# Mutating a nanobody against a bacterial GntR family transcriptional regulator

Target, the GntR family regulator: MHSGLNLAKADPRPIYLQIIEQVRQRIALGDWPAGFGLPSIRELSAELRVSVITVKRAYFELEREGVIVTRHGIGSVVAEVPDLQDRLFEAQLQPLLETLADLAVRHQLPIEALRARLAEAIRRAEDCS

Starting nanobody, numbered sequentially along its chain: QVQLVESGGGSVQAGGSLRLSCAASGVTSSIEDMGWFRQAPGKQREFVAAIAISTGNTYYADSVKGRFTITRDNAKNTMYLQMDSLKPEDTAVYYCNADAPSPRGDDIDYWGQGTQVTVSS

Co-folded model of the target and the binder:
């Protein structure tokens, strides 16, 4: 099974946190809808070449946060909660907006110039998809 | 089938120590990792520590690093959690956990019944 998760070699964070954040990102972006089946801890451990304990820890924390649910005999699935995708998206987006705003204020970038740069960045992202 | 039995829980004052044990019985050869989780009143169960059977590698939650030590006695299929410098925040029911592959490709979790640890100020 190919999850599409990718552990960055240069990322200094513990691997279990990287897995948590990538799962949250997949859900926030709509790649993994409500009820989507996650790989088993052993499948993901083999795919990513990390310990089963590392994946188990990540999945346990995701379940503790209400992001996934583990169902006996079925495995782990994305929680079927009405606003989960939106909550995860806002949690990802808000810090990025704060960082962008701080940079813009510090460099005295006018909001019109920022809007133009954002529009161009969006256009480039759409062309690459 | 695997059965897990915890022992060693109890009450201590802050700064004290306790040692938890978890004895595994049944078809234990398939177990690949063992660990401890805990659940405080009004909170969700959380990871504490684990040990990989084949490598001996250990894993700890940040909140317990440097205070708790997990070990395993291979001859007795028994895992221990040495808990030093205990804080009131460590008060919880502590659950032993073991994990094994199933023949069908999914994962099998085994859980003990839990043992109470109470740390008073």
């Amino acid at each position: 099974m190919h999850s599409g998760l990718n552990l960055a070699k240069a990322d200094p964070r513990p691997i279990y946190l990287q897995i948590i954040e990538q799962v949250r990102q997949r859900i926030a972006l709509g790649d993994w809808p409500a009820g989507f089946g996650l790989p088993s801890i052993r499948e993901l451990s083999a795919e990513l070449r990390v310990s089963v304990i590392t994946v188990k820890r990540a999945y346990f924390e995701l379940e503790r946060e209400g992001v996934i649910v583990t169902r006996h005999g079925i495995g782990s699935v994305v929680a079927e909660v009405p606003d989960l995708q939106d909550r995860l998206f806002e949690a990802q987006l808000q810090p990025l907006l704060e960082t962008l705003a701080d940079l813009a204020v510090r460099h005295q970038l006018p909001i019109e110039a920022l809007r133009a740069r954002l529009a161009e960045a969006i256009r480039r992202a759409e062309d690459c998809s | 089938q695997v059965q897990l039995v915890e022992s060693g829980g109890g009450s201590v004052q802050a700064g004290g120590s306790l040692r938890l044990s978890c004895a595994a019985s049944g078809v234990t050869s398939s177990i690949e990792d063992m660990g401890w989780f805990r659940q405080a009143p009004g909170k969700q169960r959380e990871f504490v520590a684990a040990i990989a059977i084949s490598t001996g590698n250990t894993y700890y939650a940040d909140s317990v690093k440097g205070r708790f030590t997990i070990t395993r006695d291979n001859a007795k299929n028994t895992m221990y959690l040495q808990m030093d410098s205990l804080k009131p925040e460590d008060t919880a029911v502590y659950y032993c956990n073991a994990d094994a592959p199933s023949p069908r490709g999914d994962d099998i979790d085994y859980w003990g019944q839990g043992t109470q640890v109470t740390v008073s100020s």

All structures and binding effects here are computed, not measured.

## Variant 1

Q: The nanobody changes isoleucine 51 to proline, asparagine 97 to isoleucine, proline 101 to histidine and aspartate 107 to glutamate. The original residues respectively graze target Ile53, hydrogen-bond to Lys56, touch Arg42, and hold Ile41 and Arg42. How does predicted affinity compare with the starting baseline?

A: It falls far short. No reliable pose emerges, and no single mutation can be blamed.

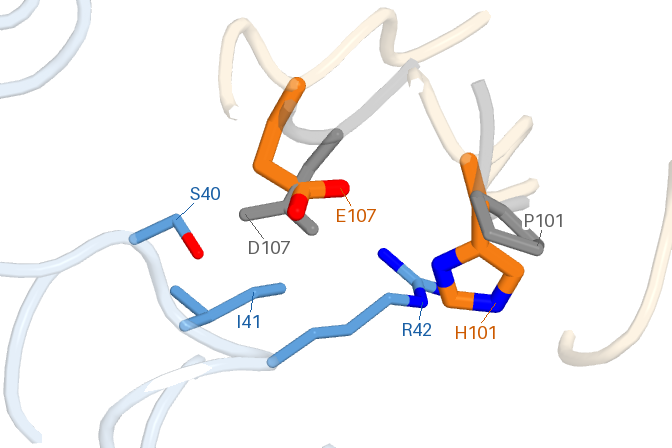
Aspartate 107 to glutamate and proline 101 to histidine, overlaid on the earlier pose, with old side chains gray, new ones orange, and target Ser40, Ile41 and Arg42 blue. Here and below, any dashes link polar atoms that lie close in one sampled model; the text follows the consensus of the predictions, so the two can differ.

## Variant 2

Q: Suppose the binder changes alanine 50 to leucine, tyrosine 59 to glutamate, aspartate 99 to valine and aspartate 109 to glutamate. The first two originally touch target Ile53, while the aspartates pair with Arg42 and Lys56, respectively. Is it predicted to become a poorer binder?

A: Yes, much poorer, with no dependable pose. Crowding or disrupted charge pairing could contribute.

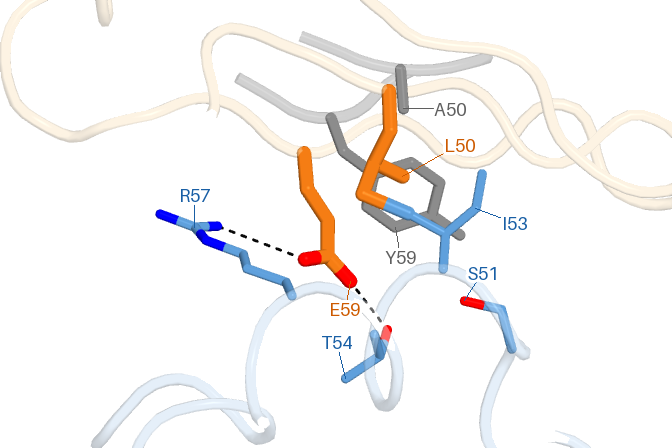
Tyrosine 59 to glutamate and alanine 50 to leucine, near target Ser51 and Ile53.

## Variant 3

Q: Binder Asp107, in CDR3, hydrogen-bonds to the target's Ile41 backbone and forms a salt bridge with Arg42. Would aspartate 107 to leucine weaken predicted binding?

A: Yes, greatly, and the placement becomes uncertain. Leucine can make neither polar interaction, which probably explains the loss.

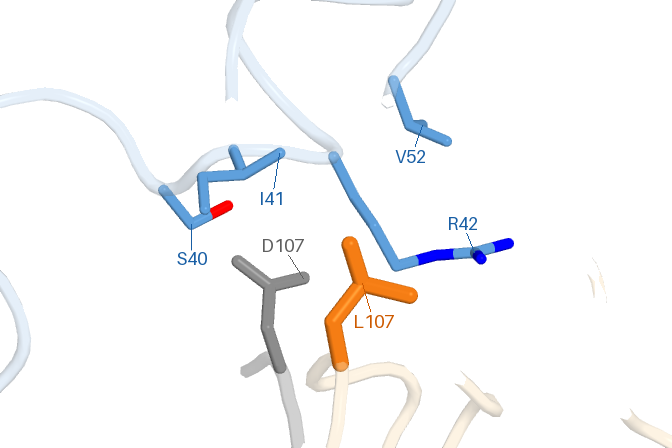
Aspartate 107 to leucine, beside target Ile41 and Arg42.

## Variant 4

Q: Binder Glu32, in CDR1, forms a salt bridge with target Arg42. After glutamate 32 to tyrosine, is modelled binding tighter or weaker?

A: Far weaker, it seems, with no trustworthy pose. A bulky neutral ring may be a poor substitute for an acid beside this arginine.

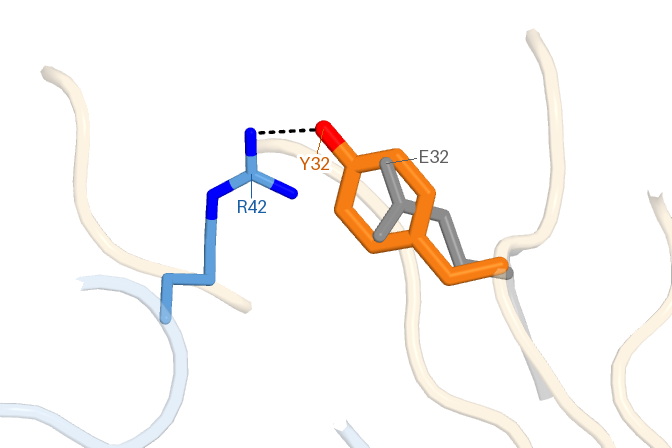
Glutamate 32 to tyrosine, beside target Arg42.

## Variant 5

Q: Binder Tyr59, in CDR2, hydrogen-bonds to target Ser51 and rests against Ile53. Is tyrosine 59 to glutamine likely to gain or lose predicted affinity?

A: Likely to gain, and this becomes the baseline. Gln59 keeps both contacts and adds hydrogen bonds to target Thr54 and Arg57. Its flexible amide, both donor and acceptor, probably suits this polar patch. Elsewhere, binder Trp111 meets target Phe60, while binder Phe37 leaves target Lys56.

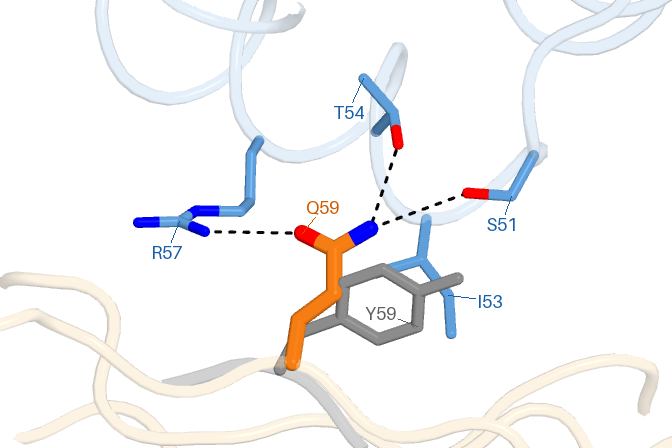
Tyrosine 59 to glutamine, among target Ser51, Ile53, Thr54 and Arg57.

## Variant 6

Q: The binder changes glutamine 59 to tyrosine, proline 101 to leucine, aspartate 106 to glycine and aspartate 109 to serine. Gln59 makes the bonds just described, Pro101 touches target Arg42, Asp106 grazes target loops, and Asp109 skims target Lys56. How does predicted affinity compare with the baseline?

A: It falls well below, without a reliable pose. Undoing the glutamine plausibly contributes, though the effects are inseparable.

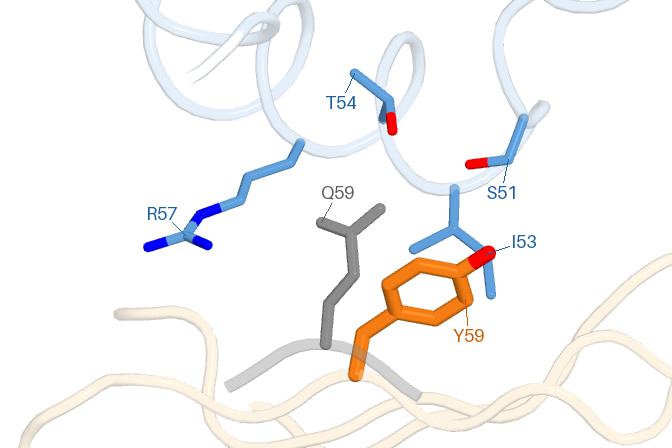
Glutamine 59 to tyrosine, near target Ser51, Thr54 and Arg57.

## Variant 7

Q: Binder Ala100, in CDR3, only brushes target Arg42. With alanine 100 to tyrosine, would the model expect a poorer binder?

A: Yes, far poorer, with no convincing placement. The loop may lack room for a large ring.

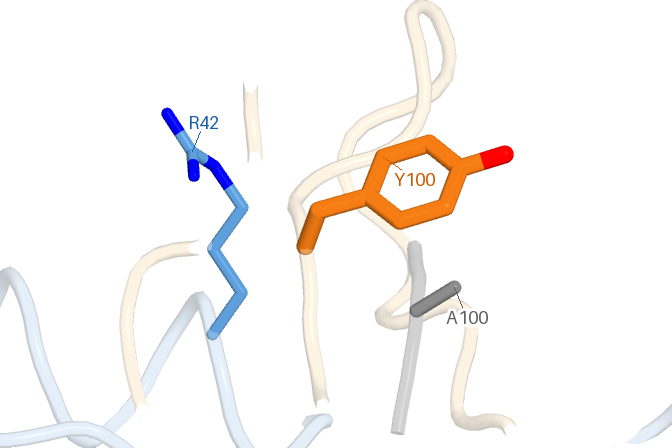
Alanine 100 to tyrosine, beside target Arg42.

## Variant 8

Q: The binder changes aspartate 33 to tryptophan, alanine 50 to tyrosine, glycine 105 to leucine and aspartate 106 to threonine. Asp33 and Ala50 touch target Ile53, and Asp33 pairs with target Lys56. Gly105's backbone hydrogen-bonds to target Ser40, which Asp106 grazes. Is this variant predicted to bind less well?

A: Yes, much less well, and its pose is unresolved. Two large aromatics might overcrowd target Ile53.

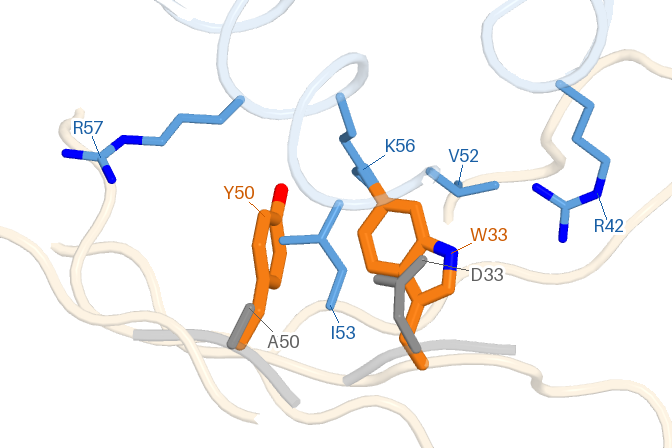
Aspartate 33 to tryptophan and alanine 50 to tyrosine, near target Ile53 and Lys56.

## Variant 9

Q: Binder Asp33, in CDR1, touches Ile53 and forms a salt bridge with Lys56 on a target helix. After aspartate 33 to leucine, is computed binding stronger or weaker?

A: Stronger, it seems, making this the baseline. Leu33 lies against both residues, suggesting that covering the isoleucine and the lysine's hydrocarbon stem outweighs the lost bridge. Binder Asp99 may compensate by switching its salt bridge from target Arg42 to Lys56. Binder Phe37 and Ala52 also gain contact with target Lys56 and Ile53, respectively.

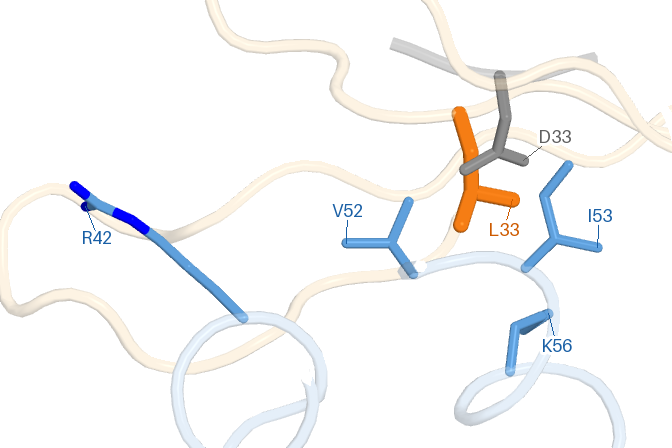
Aspartate 33 to leucine, beside target Ile53 and Lys56.

## Variant 10

Q: The binder changes leucine 33 to aspartate, serine 54 to lysine, glutamine 59 to tyrosine and aspartate 107 to threonine. Ser54 has no steady partner, Leu33 and Gln59 meet the target's Ile53 helix, and Asp107 holds target Ser40 and Ile41. How does predicted affinity compare with the baseline?

A: It trails badly, with no dependable pose. Reversing both earlier gains while replacing Asp107 is a plausible cause.

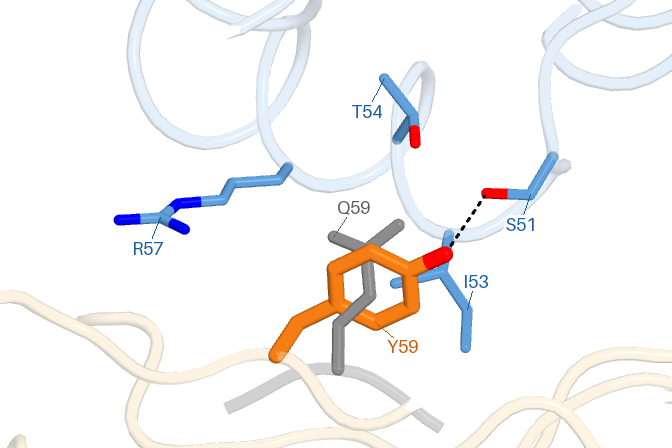
Glutamine 59 to tyrosine, near target Ile53, Thr54 and Arg57.

## Variant 11

Q: Binder Asp99, in CDR3, pairs with target Lys56. Suppose the mutation is aspartate 99 to glutamate. Is predicted binding poorer?

A: No, about as good as before, and the baseline stays. Glu99 keeps the bridge and reaches target Ile41. Binder Phe47 gains contact with target Ile53, but binder Asn97 loses its hydrogen bond to Lys56, so the changes may cancel.

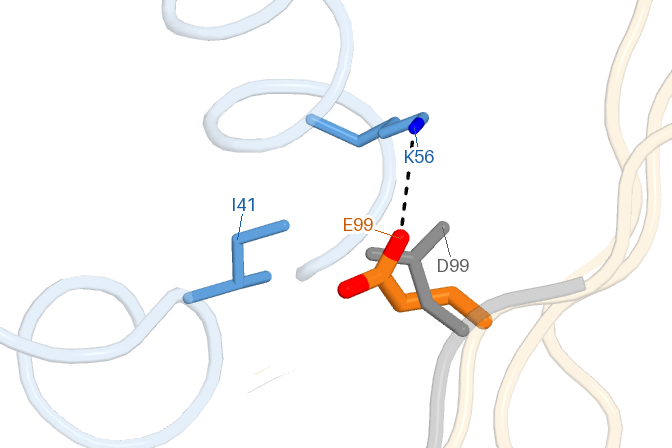
Aspartate 99 to glutamate, with target Ile41 and Lys56.

## Variant 12

Q: Binder Ile51, in CDR2, scarcely reaches target Ile53. Would isoleucine 51 to tryptophan reduce modelled binding?

A: No, it stays about level, and the baseline stands. Trp51 is equally peripheral, probably explaining the tolerance, although binder Arg104 loses its hydrogen bond to target Gly73.

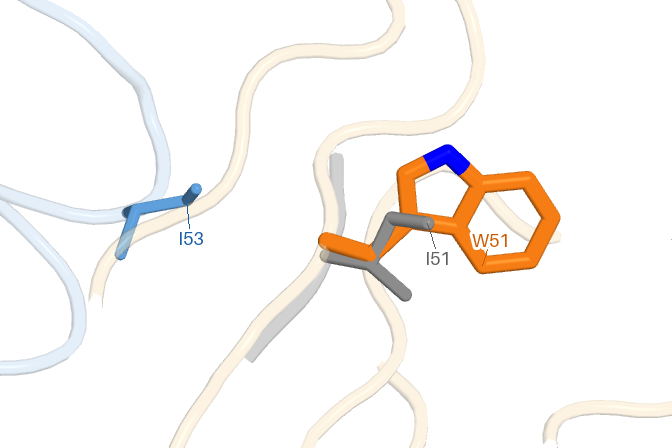
Isoleucine 51 to tryptophan, near target Ile53.

## Variant 13

Q: The binder changes leucine 33 to tyrosine, alanine 50 to valine, aspartate 107 to serine and isoleucine 108 to asparagine. Leu33 and Ala50 touch target Ile53, Asp107 bonds to target Ile41, and Ile108 grazes target His72. Does predicted binding tighten or loosen?

A: It loosens sharply, leaving the pose uncertain. Crowding at the helix and losing Asp107 are both candidate causes.

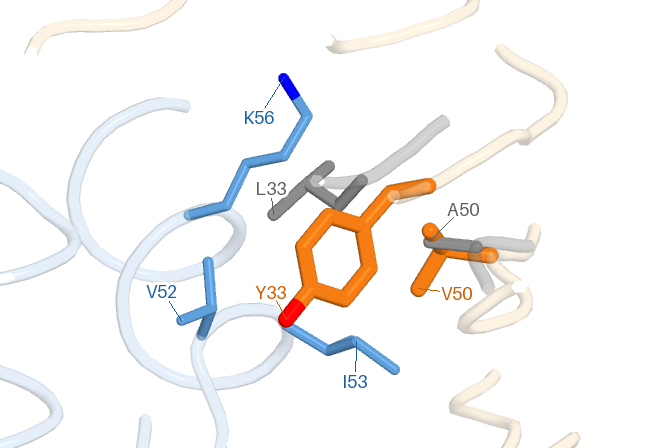
Leucine 33 to tyrosine and alanine 50 to valine, near target Val52, Ile53 and Lys56.

## Variant 14

Q: The binder changes glutamate 32 to alanine, asparagine 57 to serine, glutamine 59 to histidine and aspartate 99 to serine. The originals respectively touch target Arg42, brush Ile53, bond to Thr54 and Arg57, and pair with Lys56. Is affinity expected to rise or fall?

A: It is expected to fall steeply. No reliable pose shows why, though several polar contacts are at risk together.

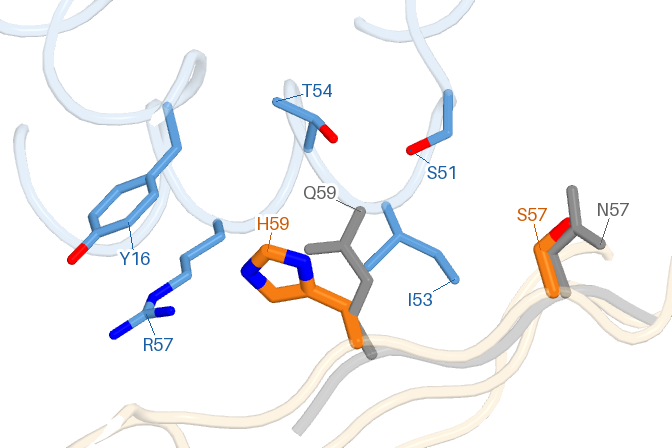
Glutamine 59 to histidine and asparagine 57 to serine, near target Ile53, Thr54 and Arg57.

## Variant 15

Q: Binder Leu33 rests against target Ile53 and Lys56. Is leucine 33 to methionine likely to gain or lose predicted affinity?

A: Likely neither, so leucine stays. Met33 keeps both contacts and adds target Val52, while binder Phe37 and Arg104 lose their contacts with target Lys56 and Gly73. Either aliphatic side chain apparently serves.

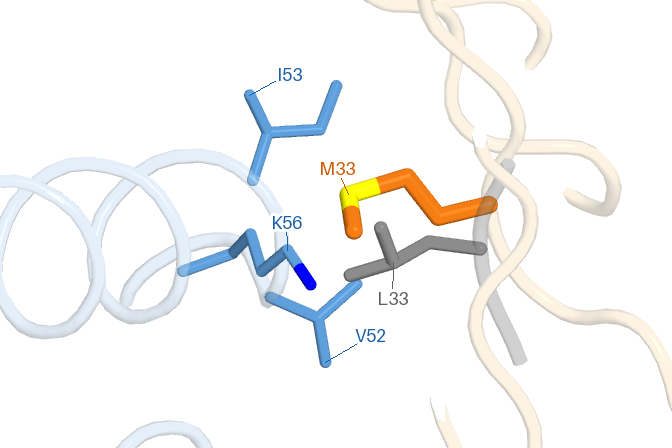
Leucine 33 to methionine, beside target Val52, Ile53 and Lys56.

## Variant 16

Q: Binder Ala52, in CDR2, sits against target Ile53. How does alanine 52 to phenylalanine compare with the baseline in predicted affinity?

A: It falls far short, with no credible placement. A space that fits a methyl group probably cannot take a ring.

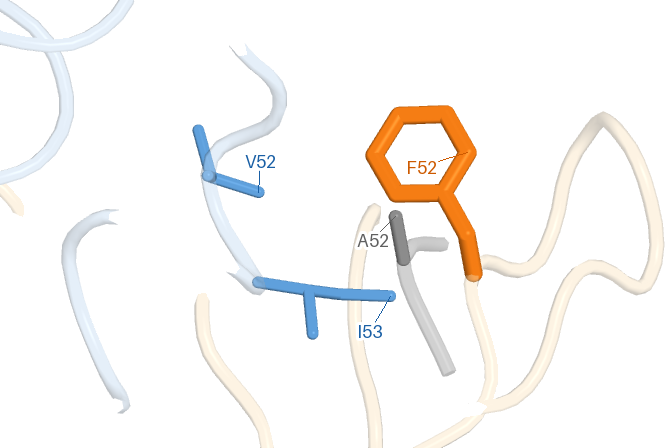
Alanine 52 to phenylalanine, beside target Val52 and Ile53.

## Variant 17

Q: Suppose CDR3 changes aspartate 99 to glutamate, proline 101 to tyrosine, arginine 104 to serine and aspartate 106 to glycine. Asp99 pairs with target Lys56, Pro101 now lacks a steady contact, Arg104 bonds to target Gly73's backbone, and Asp106 touches target Ile74. Is a poorer binder predicted?

A: No, a better one, which becomes the baseline. Tyr101 lies against target Arg42, Ser104 keeps the backbone bond, and Gly106 only skims the target. The contact changes of variant 11 recur, and binder Asp109 sits near the like-charged target Glu63. Glu99 alone is neutral, so the other mutations probably matter. Aromatic rings often pair well with arginine, but no variant isolates Tyr101.

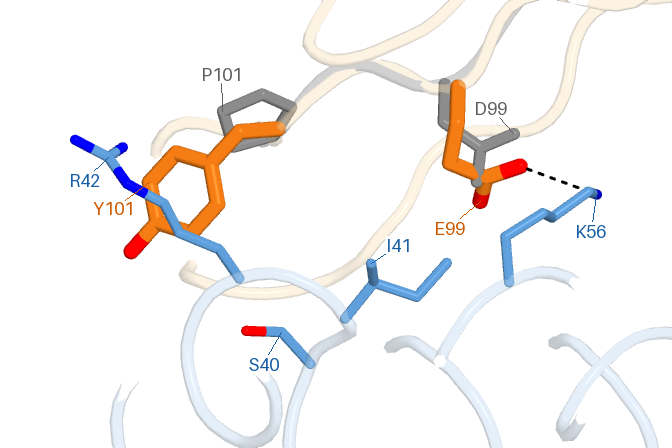
Aspartate 99 to glutamate and proline 101 to tyrosine, with target Ile41, Arg42 and Lys56.

## Variant 18

Q: Binder Thr58, in CDR2, makes only glancing contact with target Ile53. Would threonine 58 to aspartate lower predicted affinity?

A: No, it holds about level, and the baseline stays. Asp58 remains marginal to the interface, so its charge probably matters little.

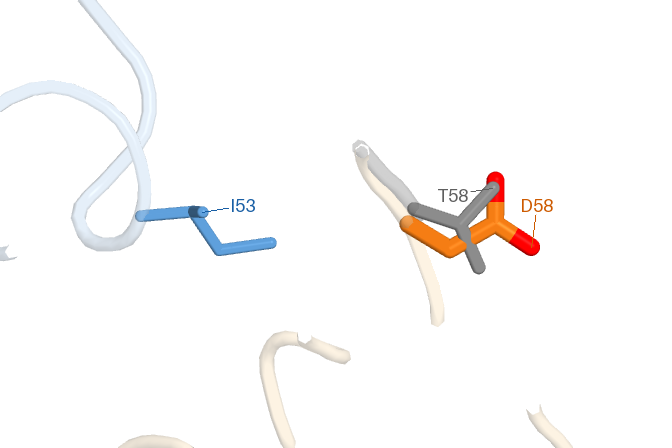
Threonine 58 to aspartate, near target Ile53.

## What this target wants

Variant 17 is the best design, predicted to bind far better than the start. It carries Leu33, Gln59, Glu99, Tyr101, Ser104 and Gly106.

Final sequence: QVQLVESGGGSVQAGGSLRLSCAASGVTSSIELMGWFRQAPGKQREFVAAIAISTGNTQYADSVKGRFTITRDNAKNTMYLQMDSLKPEDTAVYYCNAEAYSPSGGDIDYWGQGTQVTVSS

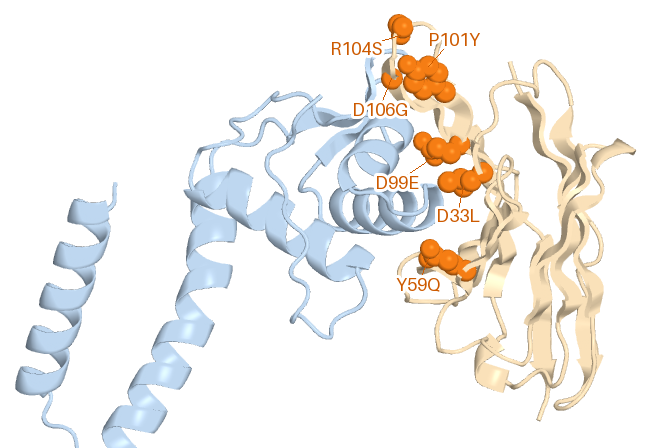
The final complex, with the target pale blue, the binder pale orange and side chains that differ from the start as orange spheres.

Along the target's Ile53 helix, the predictions favor leucine or methionine at binder position 33, a small residue at 52 and probably 50, and glutamine at 59 to bond with target Thr54 and Arg57. Either acid at binder position 99 pairs with target Lys56, as does binder Asp109. Framework Phe37, Phe47 and Trp111 also cover this helix, though no variant tests them.

Around target Ile41 and Arg42, the predictions favor keeping binder Glu32 and Asp107, and adopting the CDR3 combination that includes Tyr101. They disfavor aromatic rings at binder positions 32, 52 and 100, and leucine at 107. The mutations tried alone at peripheral positions 51 and 58 bring no predicted gain.